Engineer: The surface this nanobody covers on the sulfurtransferase DsrE takes in a strand near the C-terminus, the helix before it and nearby loops.

The target is: MKFAIALFCAAHAPSSRRALLFAQAALAGGHEIVRLFFYQDGVYSASNAIVAPQDEQDIARQWREFVSAHQLDSVVCIAAALRRGVLNQDEATRYQRSAVSLEAPWELSGLGQLHDAAQAADRLICFGGP

The starting binder is: QVQLQESGGGLVQAGGSLRLSCTYSGQTSDIMVMGWFRQAPGKERETVATILTFIDVTQYADAVKGRFTISRDNAKDTVYLEMNSLKPEDTAVYYCASSDSGDLGGDYTNWGQGTQVTVSS

Structure prediction before any mutation:
């Protein structure tokens, strides 16, 4: 089965961990993830600037490691990211900002990538929101 | 808690068009997804089209892709199904449903009474 997975909540929210566990189980079960899409507060899961408290799991790091290990197509919504101060190098340069918190493997793109994923997948599952 | 009411069904000739409406009311703030489903006599109910309620992201059954369009009008608390190029195989009772889950392919918890669509050859 082909899944598209969207996250609307921050890395520390319980739904983010549930989404990660689901994605891991889907691949372990021999299913395919056609795209991960991070929207609204979900863009924070892709930020390299998030610092987990000492006694908490670093879910943002776990997402990055998971995406990298499986070479997943992973998209962060550019409008939601810009509005929240989550910038890659290109967007930081474009808007004359010094802070860069988004890097590989994450790709900035628009909501069209979620629409395309929904058409390509057998099932779209959204975690967190609104 | 959520009340769903379908309308717009009827008899139409093959190749024709029809627009179904689903008005929702009650405790609607938790609705994440809505959809149209259909059940022909002696068959299992099947998904037709689904939509996320806060952004315009949709999924369609293969049998209706390119012919049917689901949409939502937030101002009217209404979900529509535009059905074009209708075939006799589209004959069924059509149901509107909603869920507070973000899984478009998951279980739906609130259901309307259904509206009959009959496509004659």
């Amino acid at each position: 089965m082909k899944f598209a997975i969207a996250l609307f909540c921050a890395a520390h929210a319980p739904s983010s961990r549930r989404a990660l566990l689901f994605a891991q189980a889907a691949l372990a079960g021999g299913h395919e993830i056609v795209r991960l899409f991070f929207y609204q507060d979900g863009v924070y899961s892709a930020s390299n600037a998030i610092v987990a408290p000492q006694d908490e799991q670093d879910i943002a790091r776990q997402w990055r490691e998971f995406v990298s290990a499986h070479q997943l197509d992973s998209v962060v919504c550019i409008a939601a990211a810009l509005r929240r101060g989550v910038l890659n190098q290109d967007e930081a340069t474009r808007y004359q900002r010094s802070a860069v918190s988004l890097e590989a493997p994450w790709e900035l793109s628009g909501l069209g990538q979620l629409h395309d994923a929904a058409q390509a997948a057998d099932r779209l599952i959204c975690f967190g929101g609104p | 808690q959520v009340q769903l009411q379908e309308s717009g069904g009827g008899l139409v000739q093959a190749g024709g068009s029809l627009r179904l409406s689903c008005t929702y009311s009650g405790q609607t703030s938790d609705i994440m997804v809505m959809g149209w489903f259909r059940q022909a006599p002696g068959k299992e109910r099947e998904t037709v089209a689904t939509i996320l309620t806060f952004i315009d992201v949709t999924q369609y059954a293969d049998a209706v892709k390119g012919r049917f369009t689901i949409s939502r009008d937030n101002a009217k608390d209404t979900v529509y199904l535009e059905m074009n190029s209708l075939k006799p195989e589209d004959t069924a009772v059509y149901y509107c449903a909603s869920s507070d889950s973000g899984d478009l392919g998951g279980d739906y918890t609130n259901w309307g009474q259904g509206t009959q669509v009959t496509v004659s050859s």

Analyst: Every structure and change in binding here is computed rather than measured, reflecting how favorable each variant's predicted interface looks.

Engineer: Binder Asp56 in CDR2 grazes target His115, while Leu104 in CDR3 packs against target Leu124 and shares a backbone hydrogen bond with it. Do D56E and L104Y together leave binding better or worse?

Analyst: Far worse, by prediction. No reliable pose emerges. Tyrosine may be too bulky beside the strand, but either substitution could be responsible.

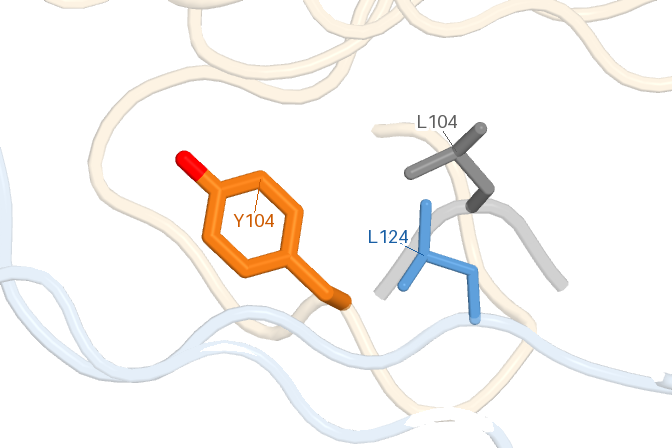
L104Y laid onto the parent's pose beside target Leu124, with the old side chain gray, the new one orange and the target blue. These views use one predicted model apiece and draw its polar contacts as dashes; the text counts only contacts that most of the models share.

Engineer: Binder Met32 in CDR1 rests on target Gly129. With M32W and D56G, does the binder become less sticky?

Analyst: Yes, it is modelled as less sticky, with no dependable placement. A large indole might crowd the target's terminal loop, and glycine might slacken CDR2.

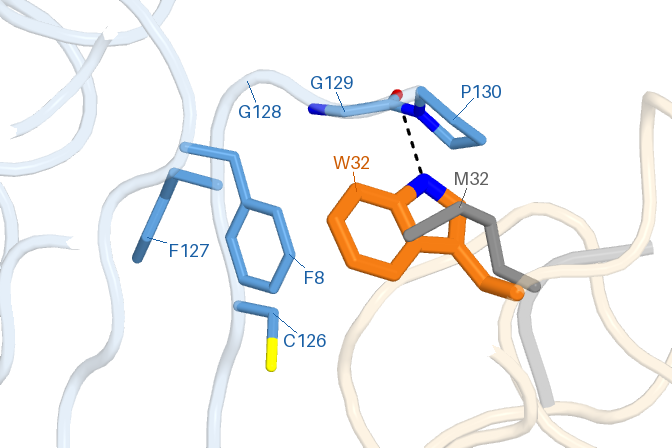
M32W near target Phe8 and Cys126 through Pro130.

Engineer: Would you expect M32K alone, replacing that same contact with target Gly129, to loosen the hold?

Analyst: No, the predicted hold is about unchanged, and the parent stays. Lysine skims target Pro130, while packing on target Tyr39 and Ile125 is lost elsewhere. The methionine seems dispensable.

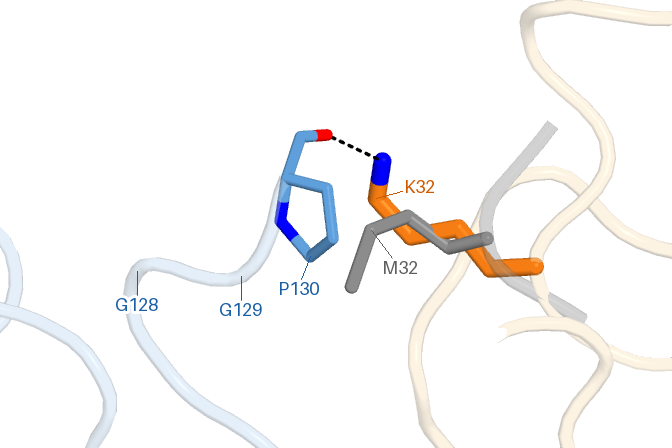
M32K beside target Gly128, Gly129 and Pro130.

Engineer: Binder Gln59 in CDR2 hydrogen-bonds to the backbones of target Ala118 and Leu124. How does Q59Y fare, combined with L104M at the strand contact?

Analyst: It is predicted to fare worse. Methionine preserves leucine's contacts, but tyrosine lies against target Gln119 and makes neither of glutamine's bonds. Packing shifts elsewhere too, though losing those bonds is the likelier cost.

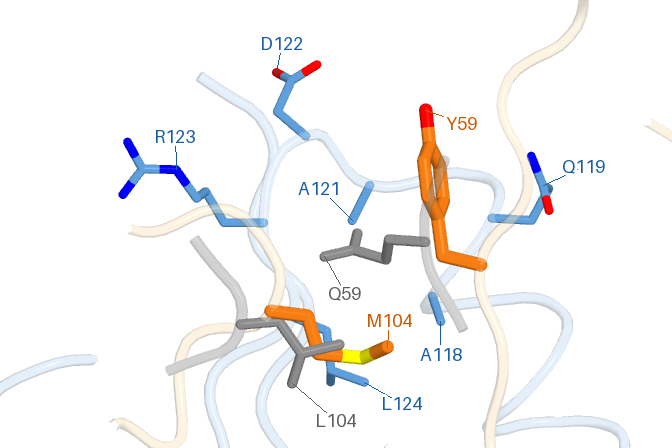
Q59Y and L104M with target Ala118, Gln119 and Leu124.

Engineer: Binder Phe54 in CDR2 sits against target Phe8 and Pro130, and Gly105 in CDR3 brushes target Arg123 and Leu124. Would dropping the F54L, G105H variant mean missing a better binder?

Analyst: No, drop it; predicted binding declines steeply. Its pose is too uncertain to show why, though histidine may not fit where glycine does.

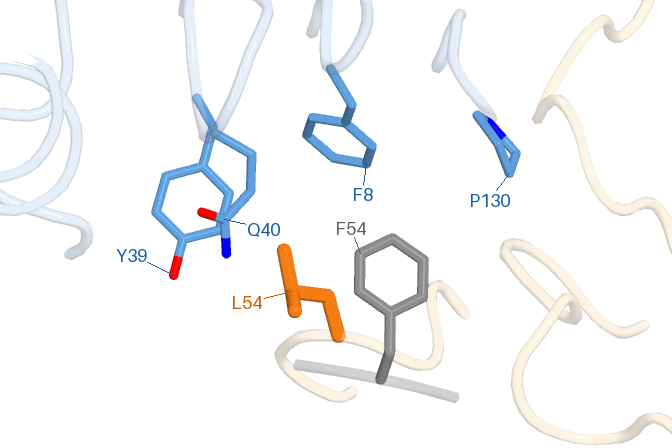
F54L among target Phe8, Tyr39, Gln40 and Pro130.

Engineer: Binder Asp30 in CDR1 has no lasting contact with the target. How does D30G change affinity?

Analyst: It raises predicted affinity, so this variant becomes the parent. Glycine makes no steady contact either, leaving the gain unexplained by contacts. Removing a charge or freeing the loop might help.

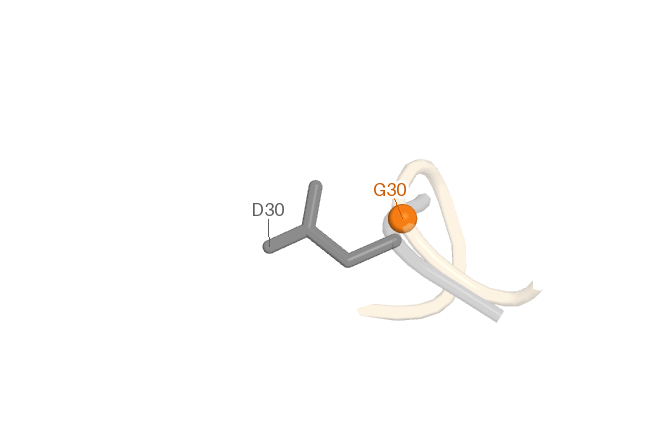
D30G, with no target residue close enough to draw.

Engineer: Binder Val57 in CDR2 nestles against Leu114 and His115 of the target helix. Does V57H bind better or worse than the new parent?

Analyst: Much worse, the prediction says, and without a credible pose. A larger, polar ring probably suits this spot poorly compared with compact, nonpolar valine.

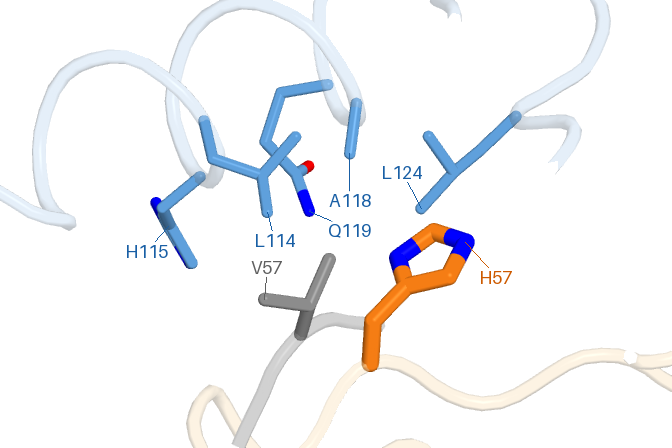
V57H with target Leu114, His115, Ala118 and Leu124.

Engineer: In this parent, binder Asp56 makes a backbone hydrogen bond to target His115. Does D56G alone make the binder less sticky?

Analyst: Yes, less sticky in the model. Glycine only grazes His115, despite new contacts elsewhere with target Tyr39 and Arg123. Added flexibility may keep the backbone from holding its bonding position.

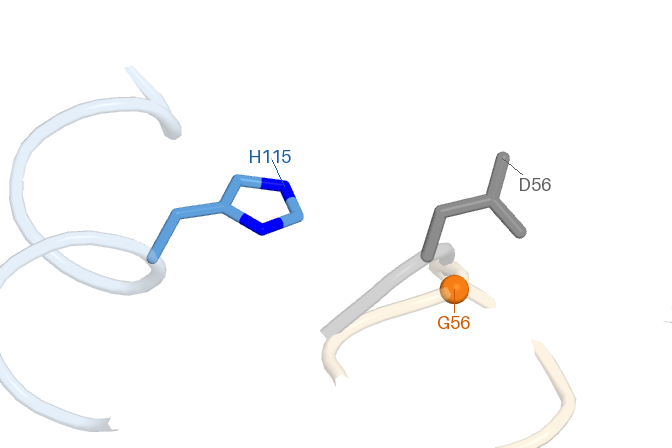
D56G beside target His115.

Engineer: Binder Tyr108 in CDR3 has no consistent target contact. Would Y108F, paired with D56G at that hydrogen bond, loosen the hold?

Analyst: Yes, the expected hold loosens greatly, and the placement becomes uncertain. D56G is already unfavorable alone, but contacts don't explain the further drop.

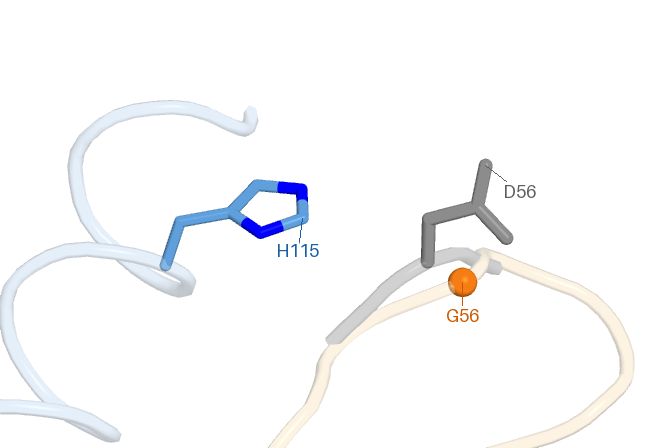
D56G in the paired variant, beside target His115.

Engineer: Binder Ile55 in CDR2 leans on target Tyr39. How does I55L with D56G fare against the parent?

Analyst: It is computed to fare far worse, with no settled pose. Reshaping a side chain right beside a flexible glycine may disturb CDR2 further.

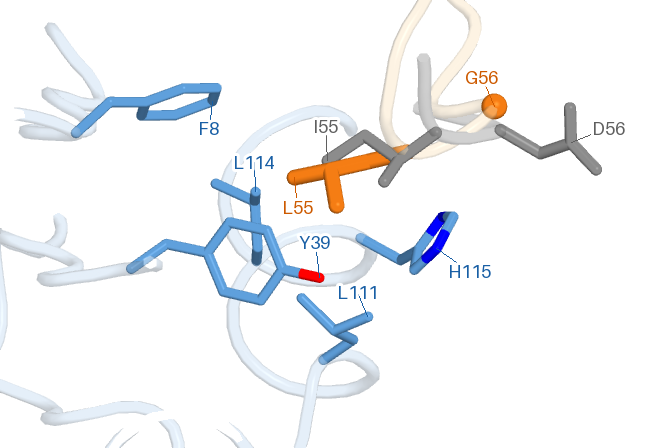
I55L and D56G near target Tyr39, Leu111 and His115.

Engineer: Binder Leu52 in CDR2 covers target Cys126, and binder Val57 meets the helix. I'm tempted to skip L52E with V57T. Would I miss a better binder?

Analyst: No, predicted binding falls sharply, and no trustworthy pose remains. Both substitutions put polar groups into packing sites, where shedding water is probably costly. Their effects can't be separated.

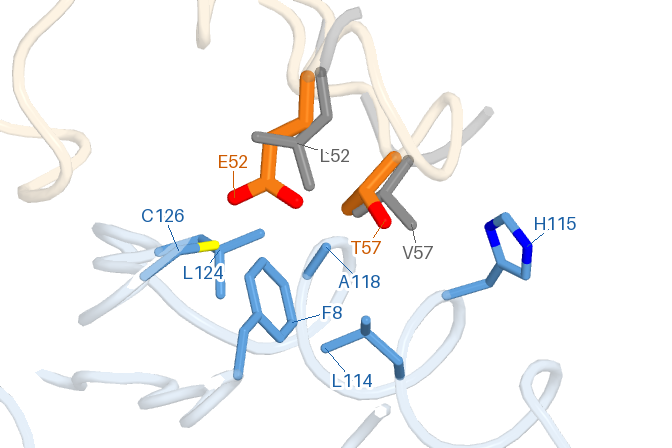
L52E and V57T laid onto the parent's pose, near target Leu114, His115 and Cys126.

Engineer: Binder Asp103 in CDR3 forms a salt bridge with target Arg123 and touches target Ile125. How does D103N affect affinity, together with D56T at the bond to target His115?

Analyst: It is expected to lower it greatly. The pose is unresolved, but neutral asparagine cannot keep a salt bridge, and branched threonine may also distort CDR2.

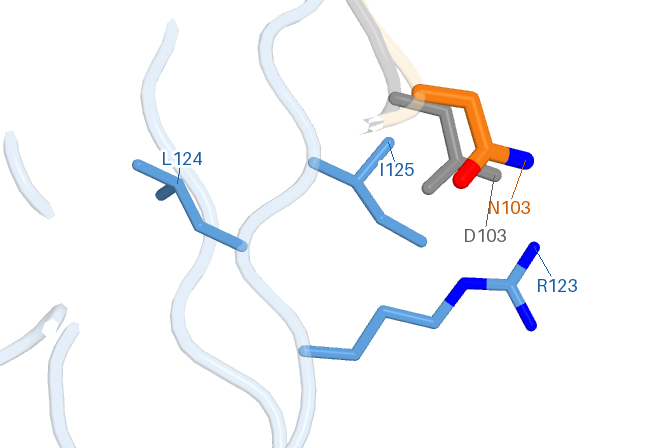
D103N laid onto the parent's pose beside target Arg123, Leu124 and Ile125.

Engineer: Binder Met32 now only brushes target Cys126, Gly128 and Gly129, while binder Phe54 rests on target Phe8. Do M32K and F54S leave binding better or worse?

Analyst: Better, as modelled, and both carry forward. Lysine skims the target's terminal loop, and serine scarcely reaches Phe8. Binder Val57 and Gln59 gain packing on target Leu124, although the backbone bonds from binder Asp56 and Thr58 to the helix disappear. Losing the ring may let CDR2 settle toward the strand, but F54S is never tested alone.

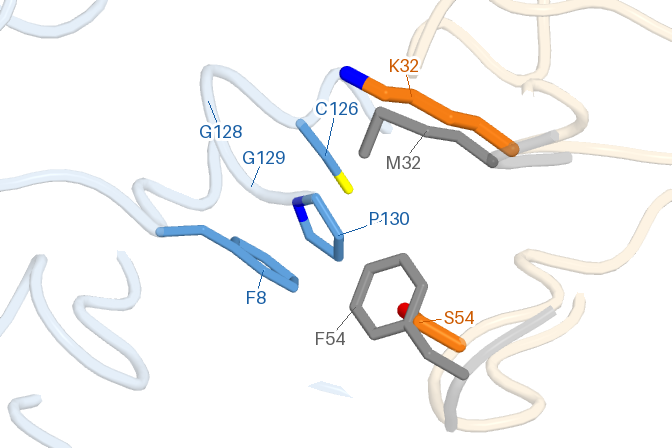
M32K and F54S with target Phe8, Cys126 and Gly128 through Pro130.

Engineer: Binder Ile55 now contacts target Tyr39 and Leu111, and binder Tyr108 still has no steady partner. With I55L and Y108F, does the binder become less sticky?

Analyst: No, it is predicted to become stickier, making this the parent. Leucine keeps both contacts, phenylalanine gains none, and binder Thr58 recovers its backbone bond to target Gln119. Leucine's shape may seat the loop better, though neither substitution is isolated. Each fares badly alongside D56G in an earlier parent, so context seems to matter.

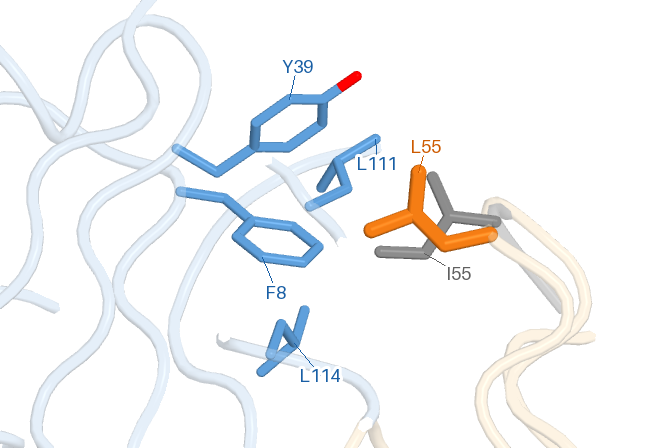
I55L among target Phe8, Tyr39, Leu111 and Leu114.

Engineer: Binder Asp103 still pairs with target Arg123, and binder Leu104 with target Leu124. Would D103I and L104K loosen the hold?

Analyst: Yes, the computed hold loosens drastically, leaving no convincing pose. Isoleucine cannot form the salt bridge, and lysine brings positive charge near the arginine, so both plausibly hurt.

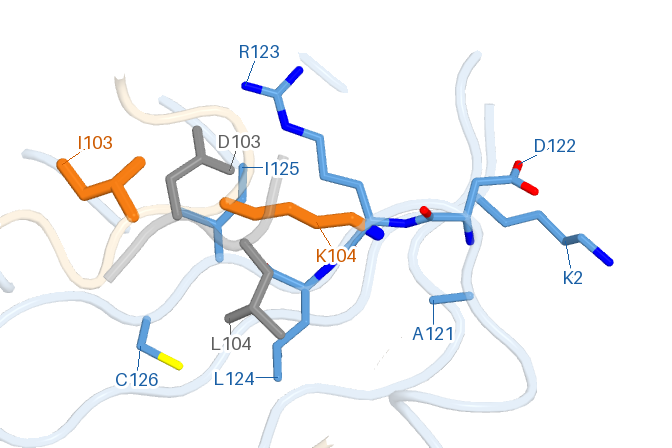
D103I and L104K laid onto the parent's pose near target Arg123, Leu124 and Ile125.

Engineer: Which design comes out best overall?

Analyst: The one carrying D30G, M32K, F54S, I55L and Y108F. It has a confidently modelled interface and is predicted to bind far better than the start.

Its sequence is: QVQLQESGGGLVQAGGSLRLSCTYSGQTSGIKVMGWFRQAPGKERETVATILTSLDVTQYADAVKGRFTISRDNAKDTVYLEMNSLKPEDTAVYYCASSDSGDLGGDFTNWGQGTQVTVSS

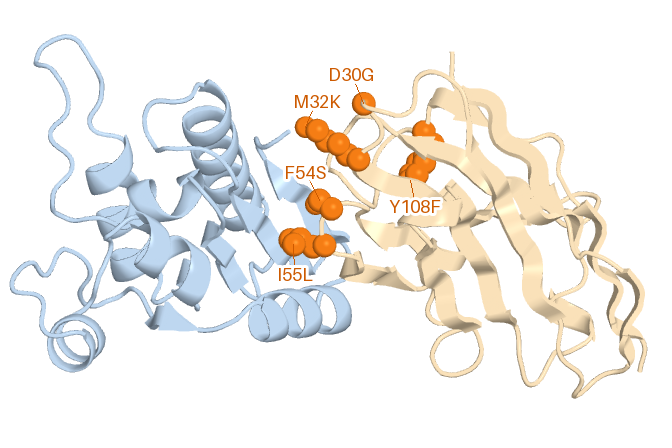
The final complex, with the target pale blue, the binder pale orange and side chains that differ from the start as orange spheres.

Engineer: What does this target want from a binder?

Analyst: The predictions favor CDR3 pairing with the target strand. Binder Gly102 and Leu104 bond backbone to backbone with target Cys126 and Leu124, and an acidic residue at binder position 103 meets target Arg123.

In CDR2, they favor aliphatic side chains at 52, 55 and 57, against target Cys126, Tyr39 and the helix. Binder Thr58 bonds through its backbone to target Gln119, and the amide of binder Gln59 reaches the backbones of target Ala118, Ala121 and Leu124. Binder positions 32 and 54 can be polar, and 30 does well as glycine.

They argue against glycine at binder position 56 and histidine at 57. Less certainly, since the evidence comes from paired substitutions, they discourage charge at 52 or 104, aromatic rings at 59 or 104, and giving up the acid at 103.